# Tuning a minibinder against archaeal Ssb

The target is Ssb, an archaeal protein that coats and protects single-stranded DNA. The site considered here spans several of its strands and neighbouring loops, where aromatic side chains lie among charged and small polar ones.

Target sequence: MIAQLIPGMKDLKINGKIDSKSEKRSVNTRYGKTFVCDVLLKDESGKVELTLWGDQAGLVKEGDNVEIHGAYTTEWQGITKLNIPKSGEIKKV

Starting design, a helical minibinder of 91 residues: SREEMIRLLNLALTTAYEIKQAASKGQKGRVRELLNTLRRIAREAAGYKPIANLVRRTIRAVEKAGSDAETVDAAQNGIYEVKADMNDVFQ

Modelled complex:
């Protein structure tokens, strides 16, 4: 459940619906130029911001149901954020 | 260590979010204070050159910004650069 996410969790399996999606933007990383966007992922318990990279940023749109594997959480000012590392995945369901 | 890399990345992430927030409110004095915080993080990260370089890129982008809107954009890019490095560490 999204409401149960706290900072420092890893190897998470999360199911949810894309509530909103930002415009893609191009950013330079030490691995080269890539695309990034933020989505708001929701379930019955709450919402969490999720950052998507590369092809993942183009994969989803508002309203899609997704399944995420291998995710981890971070924190800013008490607000939990969700991330998918290179070893993780997101897929439409 | 991996723990120290994560700590430094979290500090950089928090500071970049604070710069974005301060710039969105027109708080130029606060942005200048937060730039000093990023400079301390870059010095502390001297043993982790990719982290130090990422932080310095964010510092330069914020310093180069000619408006509050450009500062917000520079901070946002820094946030994404930090997140990209975190994804590499959290495999």
């Amino acid at each position: 459940m999204i409401a149960q996410l706290i900072p420092g969790m890893k190897d998470l399996k999360i199911n949810g619906k894309i509530d909103s999606k930002s415009e893609k933007r191009s950013v330079n990383t030490r691995y080269g130029k890539t695309f990034v966007c933020d989505v708001l992922l929701k379930d019955e318990s709450g919402k969490v911001e999720l950052t998507l990279w590369g092809d993942q940023a183009g994969l989803v749109k508002e309203g899609d149901n997704v399944e995420i594997h291998g995710a981890y959480t971070t924190e800013w000012q008490g607000i939990t954020k969700l991330n998918i590392p290179k070893s993780g995945e997101i897929k439409k369901v | 260590s991996r723990e120290e890399m994560i700590r430094l990345l979290n500090l950089a992430l928090t500071t970049a979010y604070e710069i974005k927030q301060a710039a969105s409110k027109g708080q130029k004095g606060r942005v200048r204070e937060l730039l000093n915080t990023l400079r301390r993080i870059a010095r502390e990260a001297a043993g982790y050159k990719p982290i130090a370089n990422l932080v310095r890129r964010t510092i330069r982008a914020v310093e180069k910004a000619g408006s509050d809107a450009e500062t917000v954009d520079a901070a946002q890019n820094g946030i994404y650069e930090v997140k990209a490095d975190m994804n590499d560490v959290f495999q």

The site's strands include target Arg25, Asp38, Thr51, Trp53, Tyr72, Thr74 and Trp76, and its loops include Thr29, Arg30, Tyr31 and Lys86. Every structure and outcome here is a prediction, and none comes from measurement.

Each mutant makes one substitution in the reference, meaning the best design so far, and is compared with it. The reference changes only when a mutant improves on it.

## The target's Arg30 loop and Trp76 strand

What does p.Asp85Ala do, trimming an acidic side chain on binder helix 4 to a methyl group?

Result: Computed binding stays level, and the starting design remains the reference. Binder Asp85 forms a salt bridge with target Arg30, whereas alanine makes no lasting contact. Binder Pro50 also leaves that arginine, and binder Asp88 loses its hydrogen bond to target Tyr31. These contacts appear dispensable, perhaps because water competes well for polar groups on a loop.

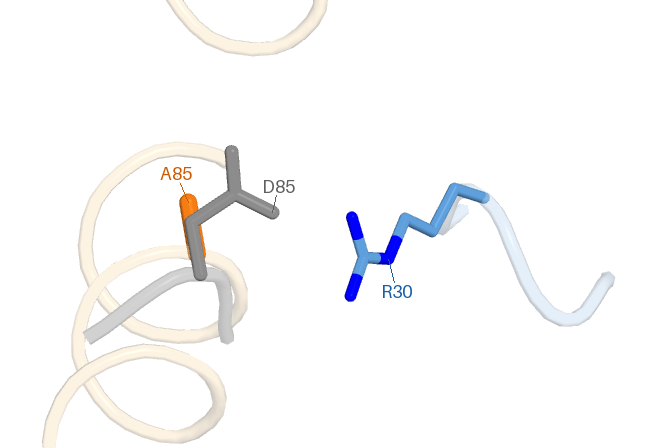
Binder p.Asp85Ala beside target Arg30, with the old side chain in gray, the new one in orange and the target in blue. In every panel, a dashed line is a polar contact in that particular model; the text goes by what most predictions agree on, which may be fewer bonds.

How does p.Leu13Thr fare, placing a smaller, more polar residue on binder helix 1?

Result: There is no real change in computed binding, so leucine stays. Binder Leu13 has no regular partner in this reference. Threonine touches target Trp76, and binder Phe90 gains contact with target Thr74. Meanwhile, binder Tyr80 leaves target Trp53, and binder Asn87 loses backbone-mediated hydrogen bonds with target Tyr72 and Ile84. The gains and losses may cancel.

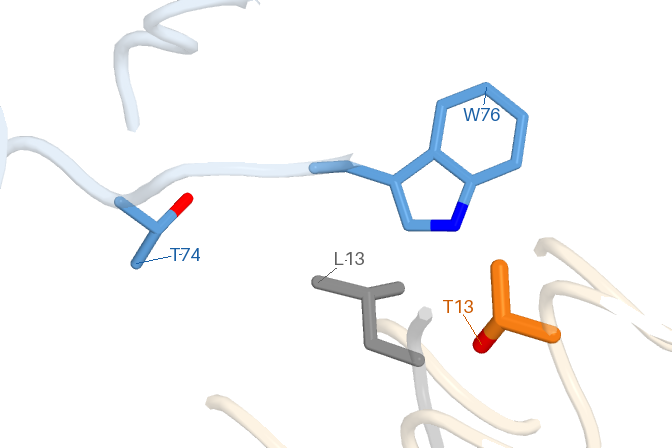
Binder p.Leu13Thr with target Thr74 and Trp76.

What follows from p.Glu18Asp, which shortens a side chain on binder helix 1 but keeps its charge?

Result: Computed binding goes up sharply, and this mutant becomes the reference. Binder Glu18 only grazes target Trp76, while Asp18 hydrogen-bonds to it. Elsewhere, binder Leu13 settles against target Thr74, binder Tyr17 meets target Lys81, and the backbones of binder Asn87 and target Lys86 form a hydrogen bond. The shorter side chain probably positions its carboxylate better, helping the binder seat more closely.

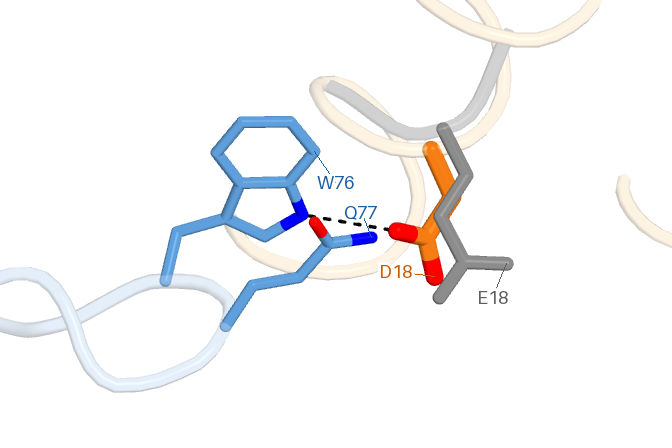
Binder p.Glu18Asp with target Trp76 and Gln77.

Does lengthening an acid on binder helix 4, with p.Asp85Glu, make a difference?

Result: Computed binding holds steady, and the reference keeps aspartate. Either acid forms the salt bridge with target Arg30, although binder Ala84 loses contact with target Thr29 in the mutant. The flexible arginine can presumably accommodate both lengths.

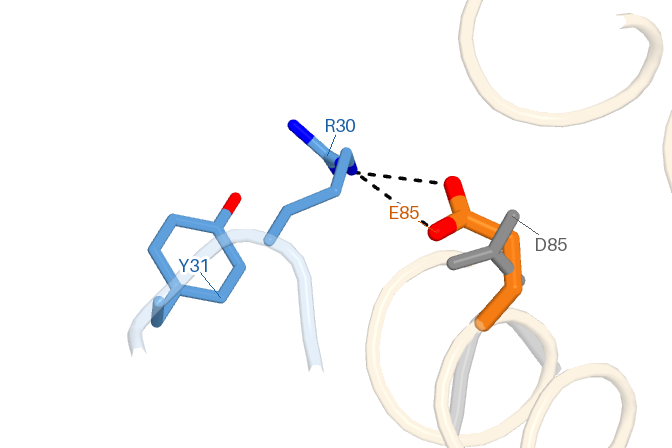
Binder p.Asp85Glu with target Arg30 and Tyr31.

## The strand surface and its borders

What happens with p.Lys83His, which puts a ring in place of a flexible chain on binder helix 4?

Result: Computed binding goes down steeply, and lysine is retained. Binder Lys83 forms a salt bridge with target Glu49 and both touches and hydrogen-bonds to target Thr51. Histidine exchanges these for contact with target Trp53. On helix 1, binder Leu13 and Tyr17 lose target Thr74 and Lys81, respectively, and binder Asp18 shifts its hydrogen bond from target Trp76 to Gln77. Shorter and mostly neutral, histidine likely lacks the reach and charge this position needs.

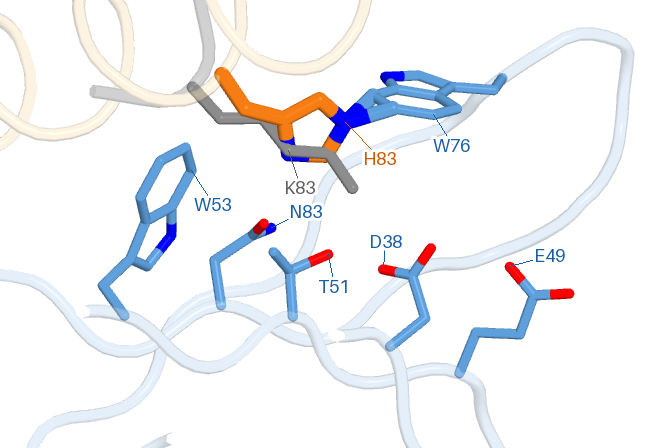
Binder p.Lys83His among target residues including Asp38, Glu49, Thr51 and Trp53.

What is the effect of p.Pro50Asp, which adds a negative charge to binder helix 3?

Result: The substitution leaves computed binding about where it was and is not carried forward. Binder Pro50 rests against target Arg30, and aspartate keeps that contact while adding a salt bridge. The attraction may only just repay the cost of taking water away from the charges.

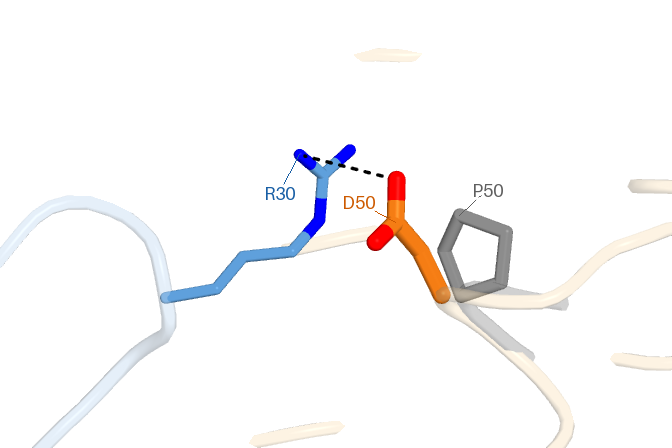
Binder p.Pro50Asp with target Arg30.

How does the design respond to p.Met86Ile, an exchange of hydrophobic residues on binder helix 4?

Result: Computed binding goes far down, so methionine stays. Binder Met86 lies across target Tyr72 and Thr74, but isoleucine reaches only Tyr72. Binder Leu13 also loses target Thr74, and the backbone hydrogen bond between binder Asn87 and target Lys86 disappears. New contacts from binder Asp18 and Lys83 do not compensate. A long, unbranched chain seems to fit here in a way that hydrophobicity alone cannot reproduce.

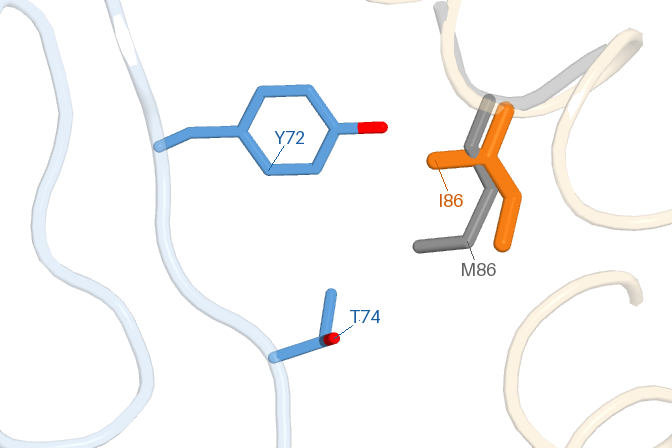
Binder p.Met86Ile with target Tyr72 and Thr74.

What comes of p.Asp18Phe, which gives binder helix 1 an aromatic ring in place of an acid?

Result: This mutant sends computed binding down by a wide margin and is set aside. Phenylalanine touches target Gln77 but cannot make aspartate's hydrogen bond to target Trp76. Binder Leu13, Tyr17 and Gln21 lose their respective contacts with target Thr74, Lys81 and Trp76. Together with the glutamate comparison, this suggests that the position suits a short hydrogen-bond acceptor.

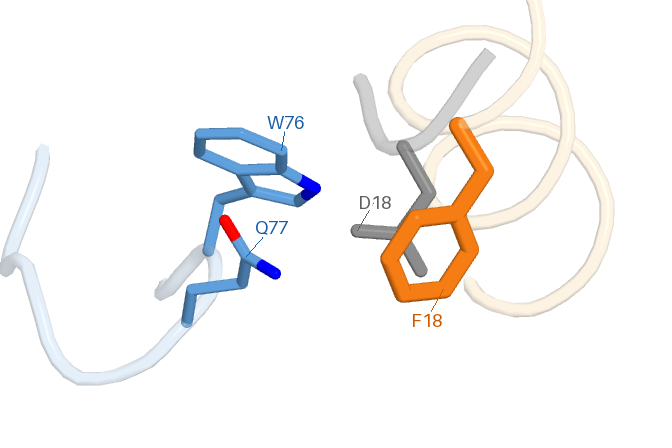
Binder p.Asp18Phe with target Trp76 and Gln77.

How does p.Tyr80Ile compare, with a branched aliphatic residue replacing an aromatic one on binder helix 4?

Result: Computed binding goes down heavily, and the reference keeps tyrosine. Binder Tyr80 touches target Arg25, Val27, Val36, Asp38, Thr51 and Trp53, and hydrogen-bonds to Asp38. Isoleucine retains only the hydrophobic part of that patch: Val27, Val36 and Trp53. Binder Leu13 loses target Thr74 as well. A broad ring with a polar tip probably matches this mixed surface better.

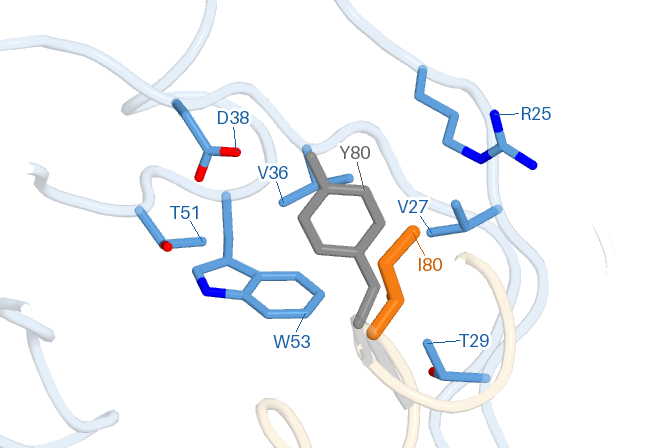
Binder p.Tyr80Ile among target residues including Arg25, Val27, Val36, Asp38, Thr51 and Trp53.

What does an aromatic ring do further along binder helix 4, in p.Asp85Phe?

Result: Computed binding goes down, and aspartate remains. Phenylalanine lies against target Arg30 without the salt bridge. Since alanine gives up that bridge at no evident cost, the missing charge is an unlikely explanation by itself. The ring's bulk may be the problem, although the contacts do not show why.

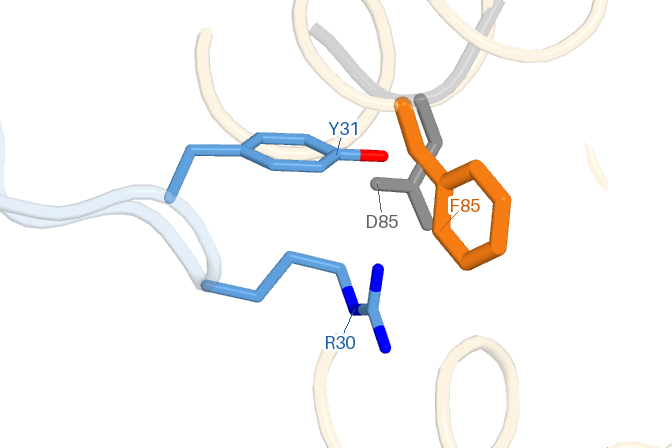
Binder p.Asp85Phe with target Arg30 and Tyr31.

What about p.Tyr17Thr, which keeps a hydroxyl on binder helix 1 but removes the ring?

Result: Computed binding goes down a long way, so the substitution is dropped. Binder Tyr17 leans on target Trp76 and Lys81, while threonine finds no stable partner. Binder Leu13 and Met86 both come away from target Thr74, and binder Gln21 loses its hydrogen bond to target Gln77. The ring plausibly fills a gap between the proteins and steadies the contacts around it.

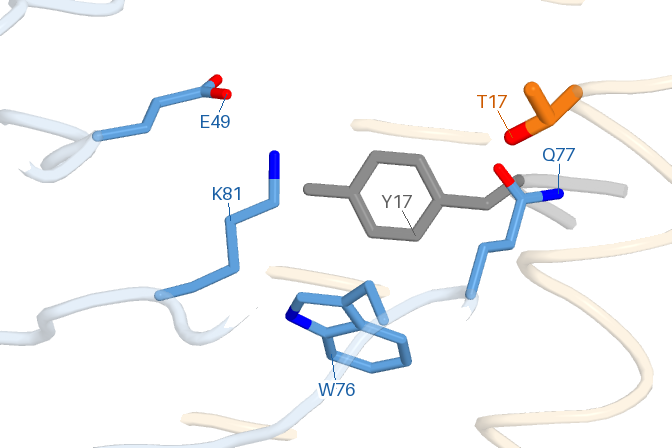
Binder p.Tyr17Thr with target Glu49, Trp76, Gln77 and Lys81.

## The target's edge from Arg25 to Tyr31

Where does p.Glu81Leu lead, turning a charged position on binder helix 4 hydrophobic?

Result: Computed binding goes up, and this mutant, which also carries Asp18, becomes the reference. Binder Glu81 merely brushes target Asn28, whereas leucine nestles against target Thr29. Hydrogen bonds appear from binder Arg57 to the backbone of target Asn28 and from binder Asp85 to target Tyr31, though binder Asn77 loses its bond to target Arg25. Leucine likely offers the threonine's methyl group a more suitable nonpolar surface.

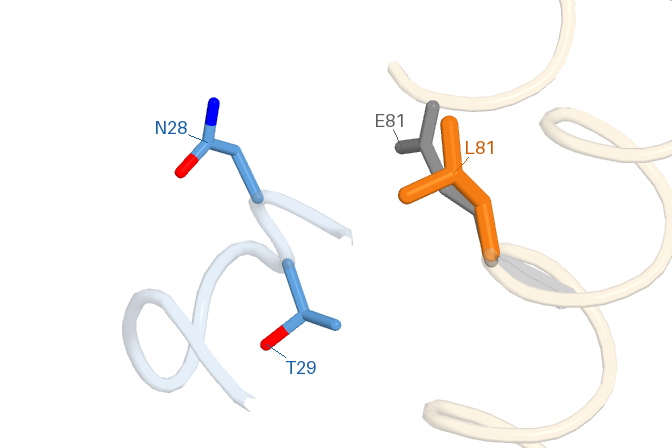
Binder p.Glu81Leu with target Asn28 and Thr29.

Does p.Asp88Glu, a longer acid near the end of binder helix 4, change anything?

Result: Computed binding is essentially unchanged, and the reference stands. Both acids touch target Tyr31 and form a salt bridge with target Lys86, but glutamate lacks the hydrogen bond to Tyr31. Binder Ala84 also leaves that tyrosine, while binder Phe90 gains target Pro85. Exact geometry seems to matter little here.

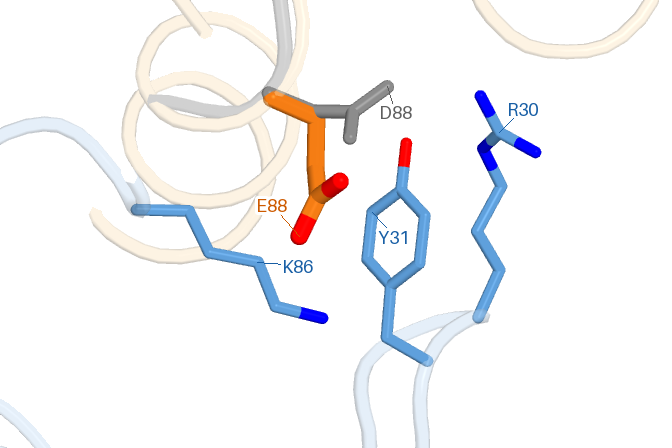
Binder p.Asp88Glu with target Arg30, Tyr31 and Lys86.

How does binder helix 4 take a branched hydrophobic residue, in p.Asp85Ile?

Result: No clear shift appears in computed binding, so aspartate stays. Isoleucine still touches target Arg30, but gives up both the salt bridge to it and the hydrogen bond to target Tyr31. With alanine, glutamate and isoleucine all tolerated, this position apparently needs no charge, and size remains a plausible reason for the phenylalanine result.

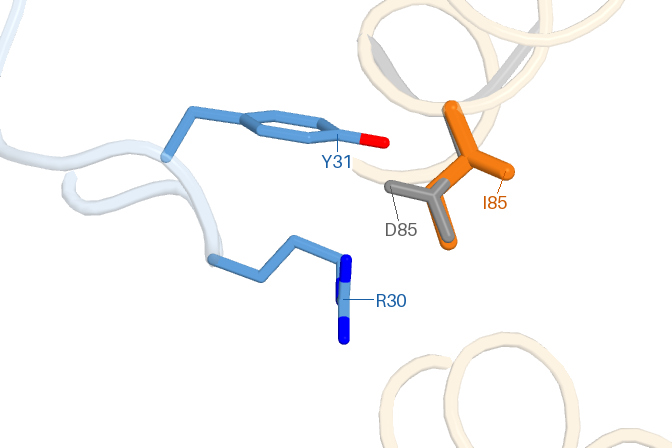
Binder p.Asp85Ile with target Arg30 and Tyr31.

What happens when p.Asp88Tyr brings a large neutral ring to binder helix 4?

Result: Computed binding remains flat, and the mutant is not adopted. Tyrosine keeps contact with target Tyr31 and Lys86 without aspartate's hydrogen bond or salt bridge. Binder Ala84 loses target Tyr31, and the backbone of binder Asn87 loses its bond to target Tyr72. Either the ring offsets these losses or the lost contacts contribute little.

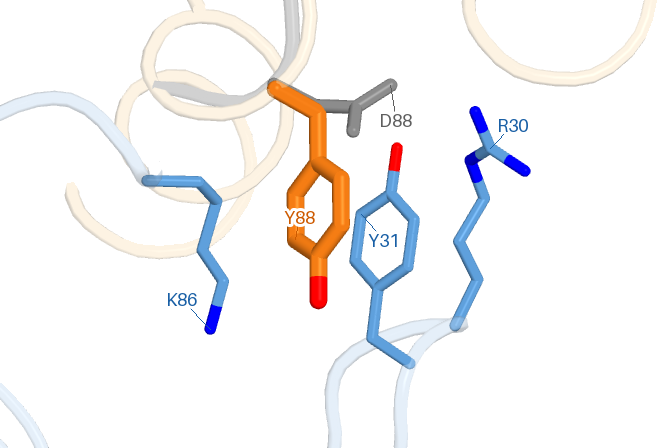
Binder p.Asp88Tyr with target Arg30, Tyr31 and Lys86.

What does p.Asn77Glu do, adding a negative charge earlier in binder helix 4?

Result: Computed binding hardly moves, leaving the reference in place. Binder Asn77 only skims target Arg25 and Val27, whereas glutamate forms a salt bridge with Arg25. Binder Met86, however, loses contact with target Tyr72. The new ion pair may be worth little, or the lost packing may cancel it.

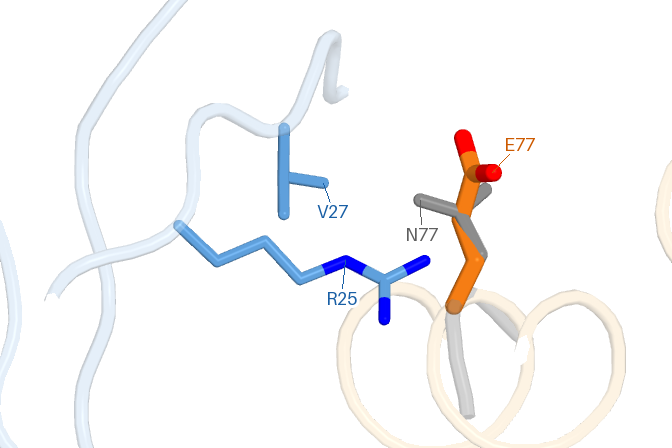
Binder p.Asn77Glu with target Arg25 and Val27.

## Binder helix 1 and the surface around target Thr74

How does p.Tyr17Arg fare, putting a long, positive side chain on binder helix 1?

Result: With arginine, computed binding goes down, and tyrosine is kept. Arginine preserves the contacts with target Trp76 and Lys81 and adds a salt bridge to target Glu49. Yet binder Leu13 and Met86 both lose target Thr74, as they do with p.Tyr17Thr. Arginine seems to replace tyrosine's direct contacts, which may explain its milder penalty, without supporting the neighbouring packing.

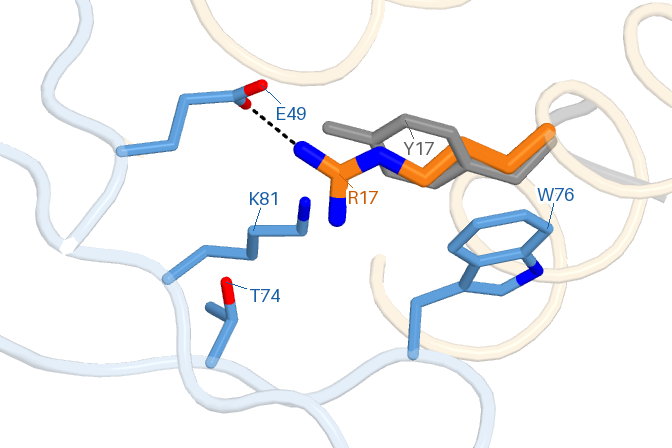
Binder p.Tyr17Arg with target Glu49, Thr74, Trp76 and Lys81.

What does p.Leu13Thr do on binder helix 1 now that the reference carries p.Glu18Asp + p.Glu81Leu?

Result: Computed binding goes down sharply, so leucine remains. Binder Leu13 now rests on target Thr74, and threonine holds no contact in its place. Binder Met86 also loses Thr74, binder Ala84 leaves target Tyr31, and binder Asn87 loses its backbone bond to target Tyr72. The same substitution is neutral in the starting design, probably because leucine there has no contact to lose.

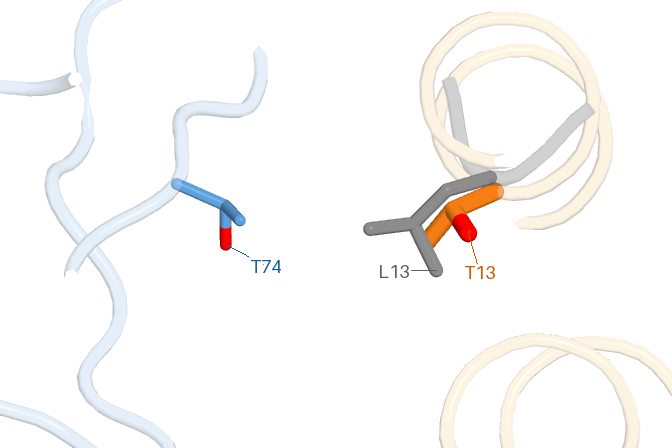
Binder p.Leu13Thr with target Thr74.

## The whole interface

The best design overall is p.Glu18Asp + p.Glu81Leu. Its computed binding is far above that of the starting design, and its interface is predicted with confidence.

Final sequence: SREEMIRLLNLALTTAYDIKQAASKGQKGRVRELLNTLRRIAREAAGYKPIANLVRRTIRAVEKAGSDAETVDAAQNGIYLVKADMNDVFQ

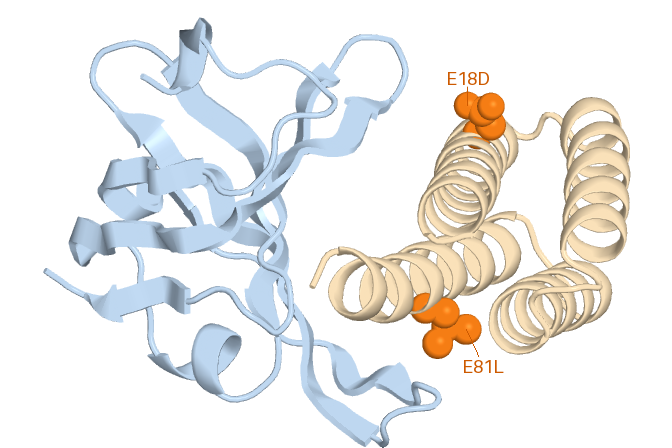
The final complex, with the target in pale blue, the binder in pale orange and the substituted binder side chains Asp18 and Leu81 as orange spheres.

The predictions favor a binder that fits closely against the target's strands using helices 1 and 4. On helix 4, they favor tyrosine at position 80 for the mixed patch around target Asp38, a long, positive lysine at 83 beside target Thr51, and a flexible methionine at 86 across target Tyr72 and Thr74. At binder position 81, nonpolar leucine suits target Thr29 better than glutamate does.

On helix 1, they favor leucine at 13 against target Thr74, an aromatic tyrosine at 17 against target Trp76 and Lys81, and a short aspartate at 18 to hydrogen-bond with Trp76. These positions appear to work together, since every large fall in computed binding comes with the loss of contact between binder position 13 and target Thr74.

Binder positions 50, 77, 85 and 88 are more permissive, and adding or removing their salt bridges changes computed binding little. The predictions argue against phenylalanine at binder positions 18 and 85, against shorter side chains at 13, 17, 80, 83 and 86, and against giving up close packing to gain a charge pair.